# Antibody substitutions against a Moraxellaceae DUF4878 protein

The target was a DUF4878 domain-containing protein from Moraxellaceae.

Target sequence: MKLAIYLAACGLIVACSSNDTTPSSKPSTVYEQYNDKIIQGISYEEEKSYFTDAKQAEIEQKIPQYMQQMKKNREQVIQMYQSISQSVARCKKIRLLEERIDGNTAYLSYEQTDICNPGSSHLQKQSVVMHNEQGWKIHQVEIAL

Starting antibody Fv, numbered sequentially along each chain: VH: DVQLQESGPSLVKPSQTLSLTCSVTGDVSPEQFVSWIRKFPGNRLEYMGYVQTITGYFYNPSLKSRISITRDTSKNQYYLDLNSVTTEDTATYYCANPELDYWGQGTLVTVSA VL: DIVLTQSPATLSVTPGNSVSLSCRASQSPSEYRHWYQQKSHESPRLLIKATKTLNSGIPSRFSGSGSGTDFTLSINSVETEDFGMYFCQQEHNAPATFGGGTKLEIK

Structure prediction before any mutation:
């Protein structure tokens, strides 16, 4: 069983100073803050700023294709997906299982629970890779069931 | 339980875009999405990808920029586009739930001149 | 990509006998090892998830096992309804991948 959310990892790691010596600067703190912001309703530009430069570029390259496929302009595409992002995030609860920091790369593991469908008993696991690009940035998220 | 059904043309010409729809009914949660999988002649299965959100997606690198997946939440439908098809894209196309335990019946798409 | 190699390609069996189908991964898929059955003109049916967990509604004659790069689907006392294709699958590393299949046929 799996929930296959795969993010293509692509990027040049830029050497940056680590700031994981404080609770607010840890990779897990940044990732959980990102998820909290999505729940509250985050702008697309702010959401994108949590990702590595390479991931941001990848997302931007897909938007024109979505516009053609959906017959919608850029604002309509982004607004629809932002609404979906918020709805999805409000239905999940995550719990940190493991955080491993190896230089400018961090590997996080989370348990994910669906809180909107209590009749569902399935659990999910998130595997998150983060890179330090003047602060910890999300590079890859994979979900398995 | 969830039910999925693929629909679209059964014949597509080379260089065109293959476009399919997956219609979903039954018990679905707001965070649901579908995966697209295809089965080639000779029984090889290939996972194609999914889109849940603008940042929550996956496309198999084997398909590169040719694949695009979107959705219409008001209709609970998901759309697959595969651009610039060749005869090697002839396959049975399935949509499935995220856990891959509920699959549509599949639709055979033949790419031929 | 994790490559899954199934063996044998075809397995002939007399109903009532037991069989084992093998899947070998190019690197360990951890616990993310699954088995599917597909009969002619049907969609894939999930049999075993997470190496050994029987999916809802699947007969107990099916079982899964494995560790490291090798995992196995076992069918105890094959019934006539069991003939068809069997695929192993992994979802540890993206993209999810499937084995080439084993055809279970009547001997």
């Amino acid at each position: 069983m799996k929930l296959a959310i795969y993010l293509a990892a692509c990027g040049l790691i830029v050497a940056c100073s680590s700031n994981d010596t404080t609770p607010s600067s840890k990779p897990s703190t940044v990732y959980e803050q990102y998820n909290d912001k999505i729940i509250q309703g985050i702008s697309y530009e702010e959401e994108k700023s949590y990702f590595t430069d390479a991931k941001q570029a990848e997302i931007e390259q897909k938007i024109p294709q979505y516009m053609q496929q959906m017959k919608k302009n850029r604002e309509q595409v982004i607004q629809m997906y932002q609404s979906i992002s918020q709805s999805v995030a409000r239905c999940k609860k995550i719990r940190l299982l493991e955080e491993r920091i190896d230089g400018n790369t961090a590997y996080l593991s989370y348990e994910q629970t669906d809180i909107c469908n209590p009749g569902s008993s399935h659990l999910q696991k998130q595997s998150v890779v983060m890179h330090n690009e003047q602060g910890w940035k999300i590079h890859q998220v994979e979900i398995a069931l | 339980d969830v039910q999925l059904q693929e629909s679209g043309p059964s014949l597509v010409k080379p260089s065109q875009t293959l476009s399919l729809t997956c219609s979903v009914t039954g018990d679905v949660s707001p965070e649901q999405f579908v995966s697209w999988i295809r089965k080639f002649p000779g029984n090889r299965l290939e996972y194609m990808g999914y889109v849940q959100t603008i940042t929550g997606y996956f496309y198999n690198p084997s398909l590169k920029s040719r694949i695009s997946i979107t959705r219409d939440t008001s209709k609970n439908q998901y759309y697959l586009d595969l651009n610039s098809v060749t005869t090697e894209d002839t396959a049975t196309y399935y949509c499935a739930n995220p856990e891959l335990d509920y699959w549509g019946q599949g639709t055979l798409v033949t790419v031929s001149a | 990509d994790i490559v899954l190699t199934q063996s044998p390609a075809t397995l002939s069996v007399t109903p009532g006998n037991s069989v084992s189908l093998s899947c070998r991964a190019s690197q360990s898929p951890s616990e993310y090892r699954h088995w599917y059955q597909q009969k002619s003109h049907e969609s894939p049916r999930l049999l075993i998830k997470a190496t050994k967990t029987l999916n809802s509604g699947i007969p107990s004659r099916f079982s899964g096992s494995g560790s490291g790069t090798d995992f196995t689907l076992s069918i105890n006392s094959v019934e006539t309804e069991d003939f068809g294709m069997y695929f192993c699958q992994q979802e540890h590393n993206a993209p999810a991948t499937f084995g080439g299949g084993t055809k279970l046929e009547i001997k």

Nothing here was measured in the lab; all structures and binding outcomes were predicted by computer.

## Round 1: light A96L

Light A96, in CDR-L3, had no stable contact with the target. With leucine there, the variant came out far behind the starting design in the prediction.

Leucine found no lasting partner either. The binding pose moved, and heavy Y79 lost its backbone hydrogen bond to target Q69. The larger side chain may have crowded neighboring antibody residues and disturbed the interface indirectly.

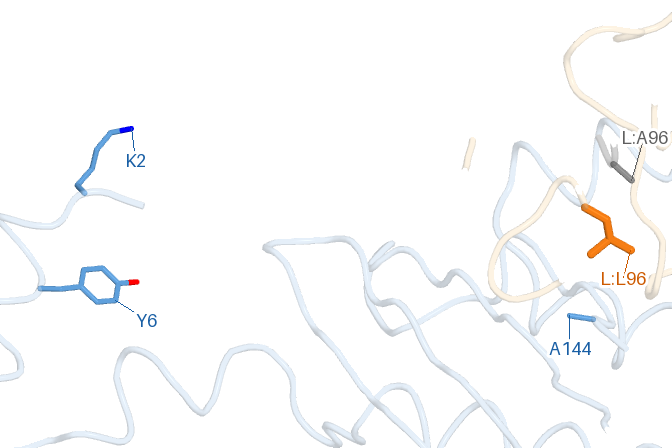
Light A96L, with the old side chain in gray, the new one in orange, and target K2, Y6 and A144 in blue. Only one of the repeated predictions is pictured each time, with dashes for its possible hydrogen bonds; a bond that most other predictions lack is treated as absent in the text.

## Round 2: light E91D

This substitution shortened a CDR-L3 glutamate that only grazed target L145. The prediction put it about level with the starting design, and it was not kept.

The aspartate grazed target A144 instead. Preserving the charge at such a marginal contact probably left little to gain or lose.

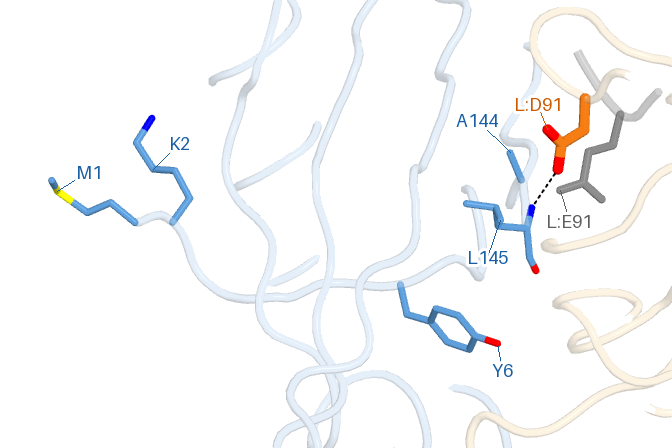
Light E91D, shown with target residues including A144 and L145.

## Round 3: heavy Y50K and P98F

Neither heavy Y50 in CDR-H2 nor heavy P98 in CDR-H3 touched the target consistently. Replacing both left the variant behind the starting design in the prediction.

Heavy K50 hydrogen-bonded to the backbone of target I143, and heavy F98 lay against target Q124, I143 and L145. However, the pose changed and heavy T55 lost its hydrogen bond to target E47. Removing an aromatic ring and a loop-stiffening proline may have cost more than the new contacts repaid, though the two effects could not be separated.

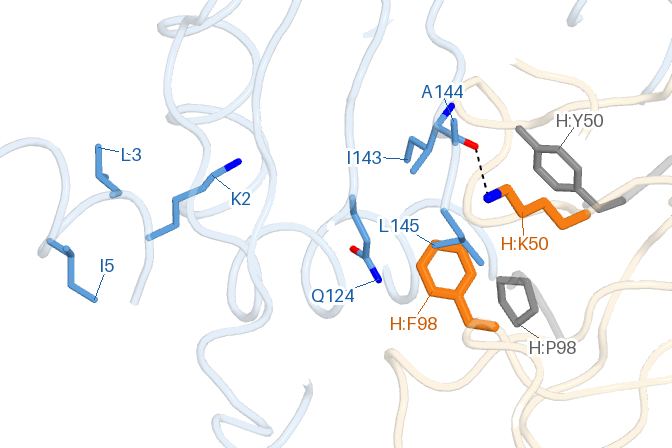
Heavy Y50K and P98F, with target residues including Q124, I143 and L145.

## Round 4: heavy Y50F and light Y32Q

Heavy Y50, with no regular target partner, lost its hydroxyl. Light Y32 in CDR-L1, which brushed target K125, became glutamine. In the prediction, the pair fell far behind the starting design.

No reliable binding pose emerged, so there were no new contacts to interpret. Either tyrosine might have helped shape the binding surface.

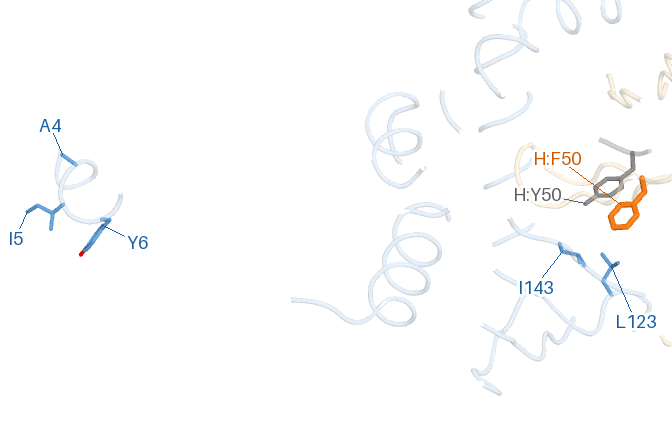
Heavy Y50F, drawn with target residues including L123 and I143.

## Round 5: heavy F33L

Heavy F33 in CDR-H1 made no persistent target contact. Changing it to leucine put the design far behind the start in the prediction.

The antibody could no longer be placed on the target with confidence. Since leucine is also hydrophobic, the size or flat shape of the ring probably mattered, perhaps as support for the surrounding loops.

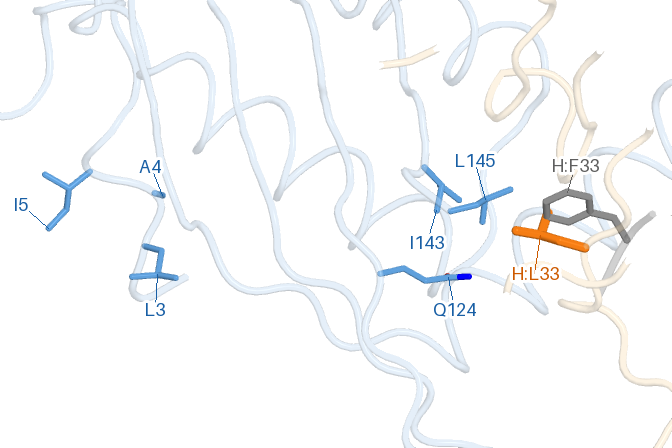
Heavy F33L, with target residues including Q124, I143 and L145.

## Round 6: heavy S29G and L100V

Heavy S29 in CDR-H1 lightly touched target D114 and N117, while heavy L100 in CDR-H3 had no stable target contact. This variant came out far behind the starting design in the prediction.

Neither new residue engaged the target, and the pose shifted. Contacts appeared elsewhere, including heavy I54 with target Y66, but heavy V51 left target Y81, heavy Y57 left target I59, and heavy T55 lost its hydrogen bond to target E47. Glycine's flexibility or valine's shorter, branched shape could have altered the loops.

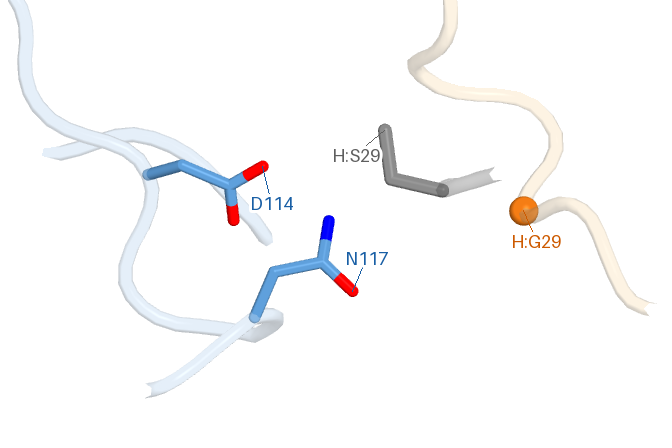
Heavy S29G, with target D114 and N117.

## Round 7: light A50P

Proline replaced a CDR-L2 alanine that had no lasting contact with the target. The result was roughly even with the start in the prediction, so alanine stayed.

Proline also made no steady contact, although heavy T70 lost its hydrogen bond to target Q69. This position, away from the target, apparently tolerated a more constrained backbone.

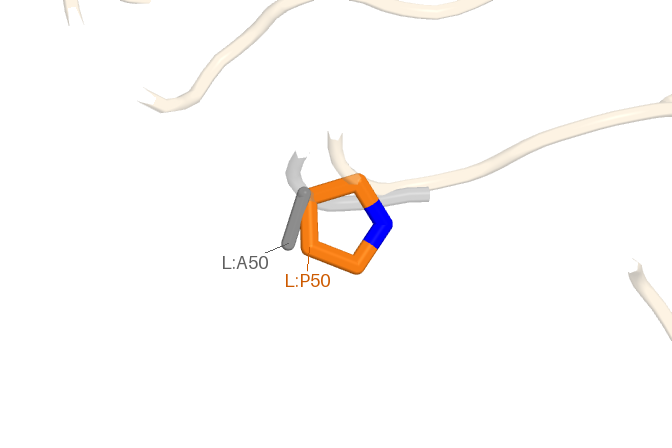
Light A50P, with no target residue near enough to be drawn.

## Round 8: heavy Y50E and light A96E

Glutamate went into two positions that lacked consistent target contacts, heavy Y50 and light A96. The prediction placed the variant far behind the starting design.

It gave no trustworthy pose. Partly burying two charges could have been costly, and the result also fitted round 1's suggestion of limited room at light position 96. Neither explanation was tested alone.

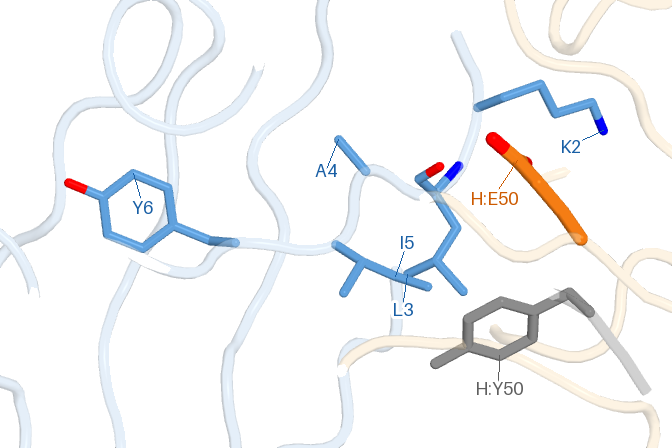
Heavy Y50E, with target K2, L3, A4, I5 and Y6.

## Round 9: heavy Q52Y and I54V

In CDR-H2, heavy Q52 rested against target V88, and heavy I54 against target I59, I63 and Y81. Enlarging the first and trimming the second brought the variant out behind the start in the prediction.

Heavy Y52 kept target V88 and reached I143, while heavy V54 retained target I59 and Y81 but lost I63. Hydrogen bonds to target E47 and K62 also disappeared, as did heavy Y57's contact with target I59. The loop probably fitted less snugly, through either substitution or both.

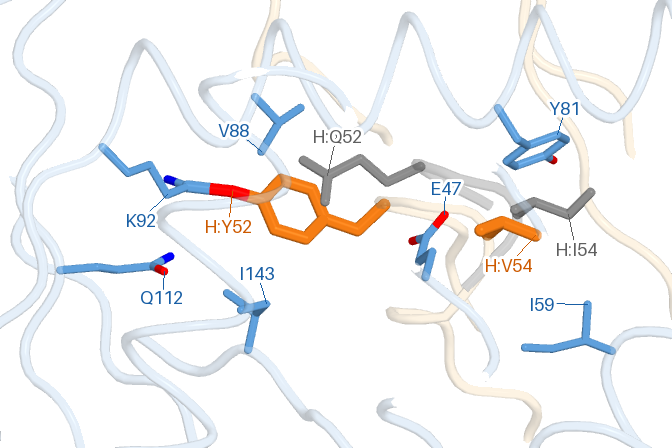
Heavy Q52Y and I54V, with target residues including I59, Y81, V88 and I143.

## Round 10: heavy F33L and Y50F

This round combined two earlier substitutions, both at aromatic residues without steady target contacts. Together they landed far behind the starting design in the prediction.

No dependable pose was found. Heavy F33L had done the same alone, so this revealed little about heavy Y50F.

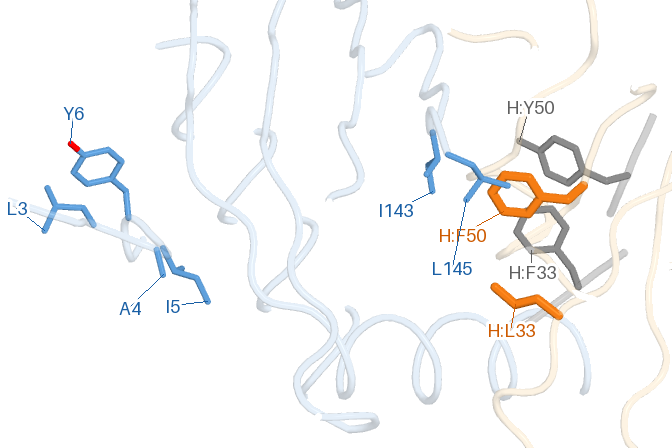
Heavy F33L and Y50F, with target residues including I143 and L145.

## Round 11: heavy F58I

Heavy F58 in CDR-H2 had no stable target contact, although its neighbors, heavy Y57 and Y59, did. Isoleucine came out far behind the starting phenylalanine in the prediction.

The binding pose became uncertain. The ring may have braced the stretch of backbone that presented both tyrosines to the target.

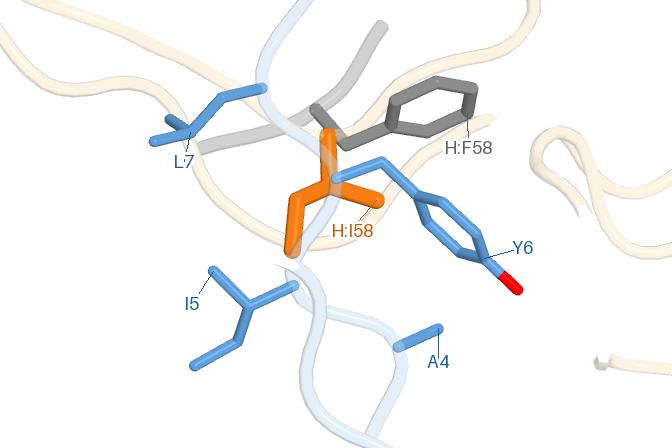
Heavy F58I laid onto the earlier design's pose, with target A4, I5, Y6 and L7.

## Round 12: light A94R

Light A94 in CDR-L3 only just reached target E142. With arginine there, the variant came out ahead of the start in the prediction and became the best design so far.

Light R94 lay against target E142, formed a salt bridge with it, and hydrogen-bonded to the backbone of target V141. Its length and positive charge likely turned a near miss into a useful interaction. The substitution was carried forward.

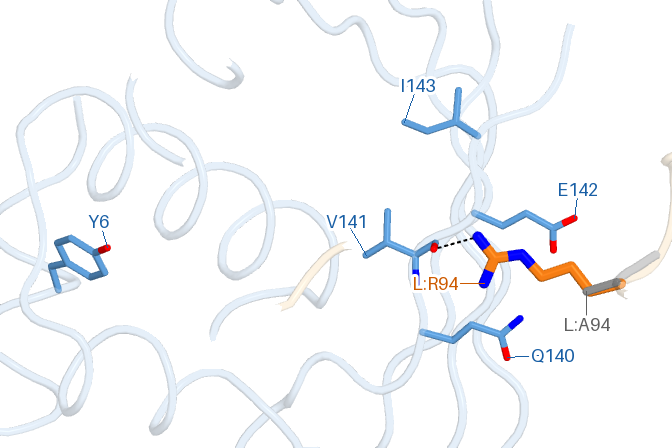
Light A94R, with target residues including V141 and E142.

## Round 13: heavy Y50P and Q52G

In the design carrying light R94, heavy Y50 skimmed target V141 and heavy Q52 sat against target V88. Substituting proline and glycine left the variant far behind the best design so far in the prediction.

No convincing pose remained. Proline restricts the backbone and glycine loosens it, so CDR-H2 may have lost its shape along with two substantial side chains.

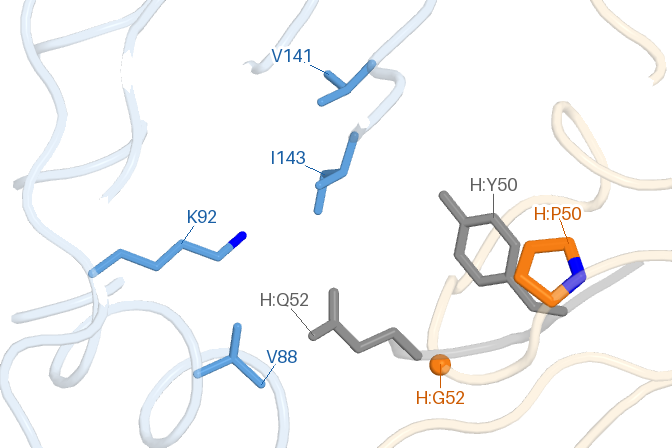
Heavy Y50P and Q52G laid onto the earlier design's pose, with target V88, K92, V141 and I143.

## Round 14: heavy T53Y and Y59E

In CDR-H2, heavy T53 contacted target I84 and S85, while heavy Y59 leaned on target K62 and hydrogen-bonded to target Y66. In the prediction, this pair of substitutions came out far behind the best design so far.

Heavy Y53 kept only target S85. Heavy E59 formed a salt bridge with target K62 but lacked the bond to Y66. Despite some gains elsewhere, heavy S65 and I67 lost backbone hydrogen bonds to target Q65 and K62, respectively. The new charge pair apparently could not offset a poorer fit along the target's helices.

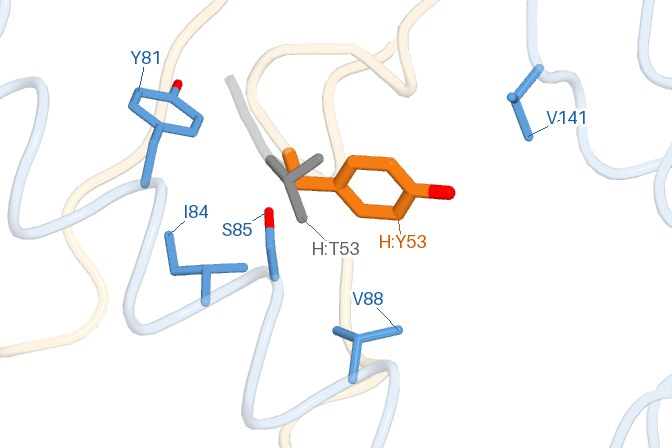
Heavy T53Y, with target residues including I84, S85 and V88.

## Round 15: heavy S29N and T55M

Heavy S29 brushed target D114. Heavy T55, in CDR-H2, hydrogen-bonded to target E47 and nestled against E47, F51 and I59. The variant came out ahead of the best design so far in the prediction, and both substitutions were kept.

Heavy N29 only grazed target D114 and N117, whereas heavy M55 contacted target F51, K55, I138 and V141. Heavy Y57 and T70 gained hydrogen bonds to target K55 and Y81, respectively, while heavy S65 and Y79 lost their backbone bonds to the target. Methionine's reach into a largely hydrophobic patch plausibly outweighed losing the bond to target E47, but neither substitution was tried alone.

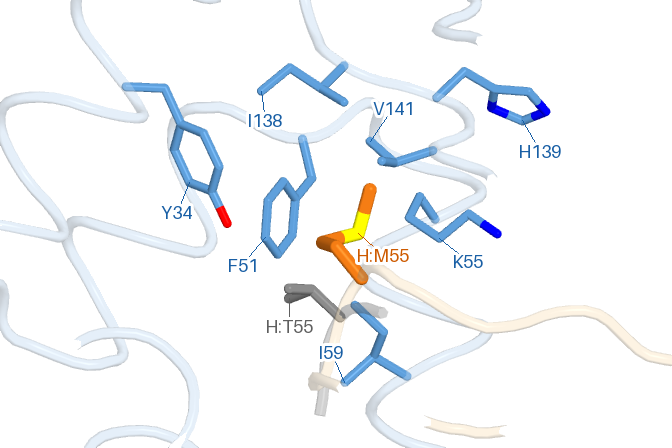
Heavy T55M, with target residues including F51, K55, I138 and V141.

## The resulting design

The overall best design carried light A94R, heavy S29N and heavy T55M. It came out far ahead of the start in the prediction, with a confidently modelled interface.

Final sequence: VH: DVQLQESGPSLVKPSQTLSLTCSVTGDVNPEQFVSWIRKFPGNRLEYMGYVQTIMGYFYNPSLKSRISITRDTSKNQYYLDLNSVTTEDTATYYCANPELDYWGQGTLVTVSA VL: DIVLTQSPATLSVTPGNSVSLSCRASQSPSEYRHWYQQKSHESPRLLIKATKTLNSGIPSRFSGSGSGTDFTLSINSVETEDFGMYFCQQEHNRPATFGGGTKLEIK

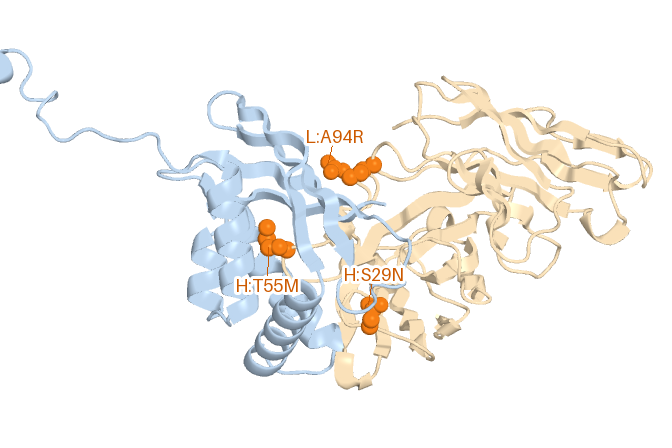
The whole final complex, with the target in pale blue, the antibody in pale orange and the side chains that differ from the start as orange spheres.

## What the predictions favored

The modelled interface rested mainly on the heavy chain. Hydrophobic side chains at heavy V51, I54 and M55 covered target F51, I59, Y81, I138 and V141. Modestly sized heavy Q52 and T53 met target V88, and the tyrosines at heavy 57 and 59 lay against target K62. Heavy framework residues, including S68 and T70 through T73, added packing and polar contacts around target Q69, K72, Y81 and I84.

The predictions favored a long, positive side chain at light 94, facing target E142. They also favored a long hydrophobic one at heavy 55, at least alongside heavy N29.

They argued for keeping phenylalanine at heavy 33 and 58 and a small residue at light 96, although none initially had a steady target contact. Tyrosine looked safest at heavy 50, where it ended up hydrogen-bonded to the backbone of target I143, but it was never changed alone. The changes to avoid were stripping out these rings, enlarging light 96 and, judging only from paired substitutions, putting glycine or proline into the heavy loops or trading heavy Y59 for a salt bridge.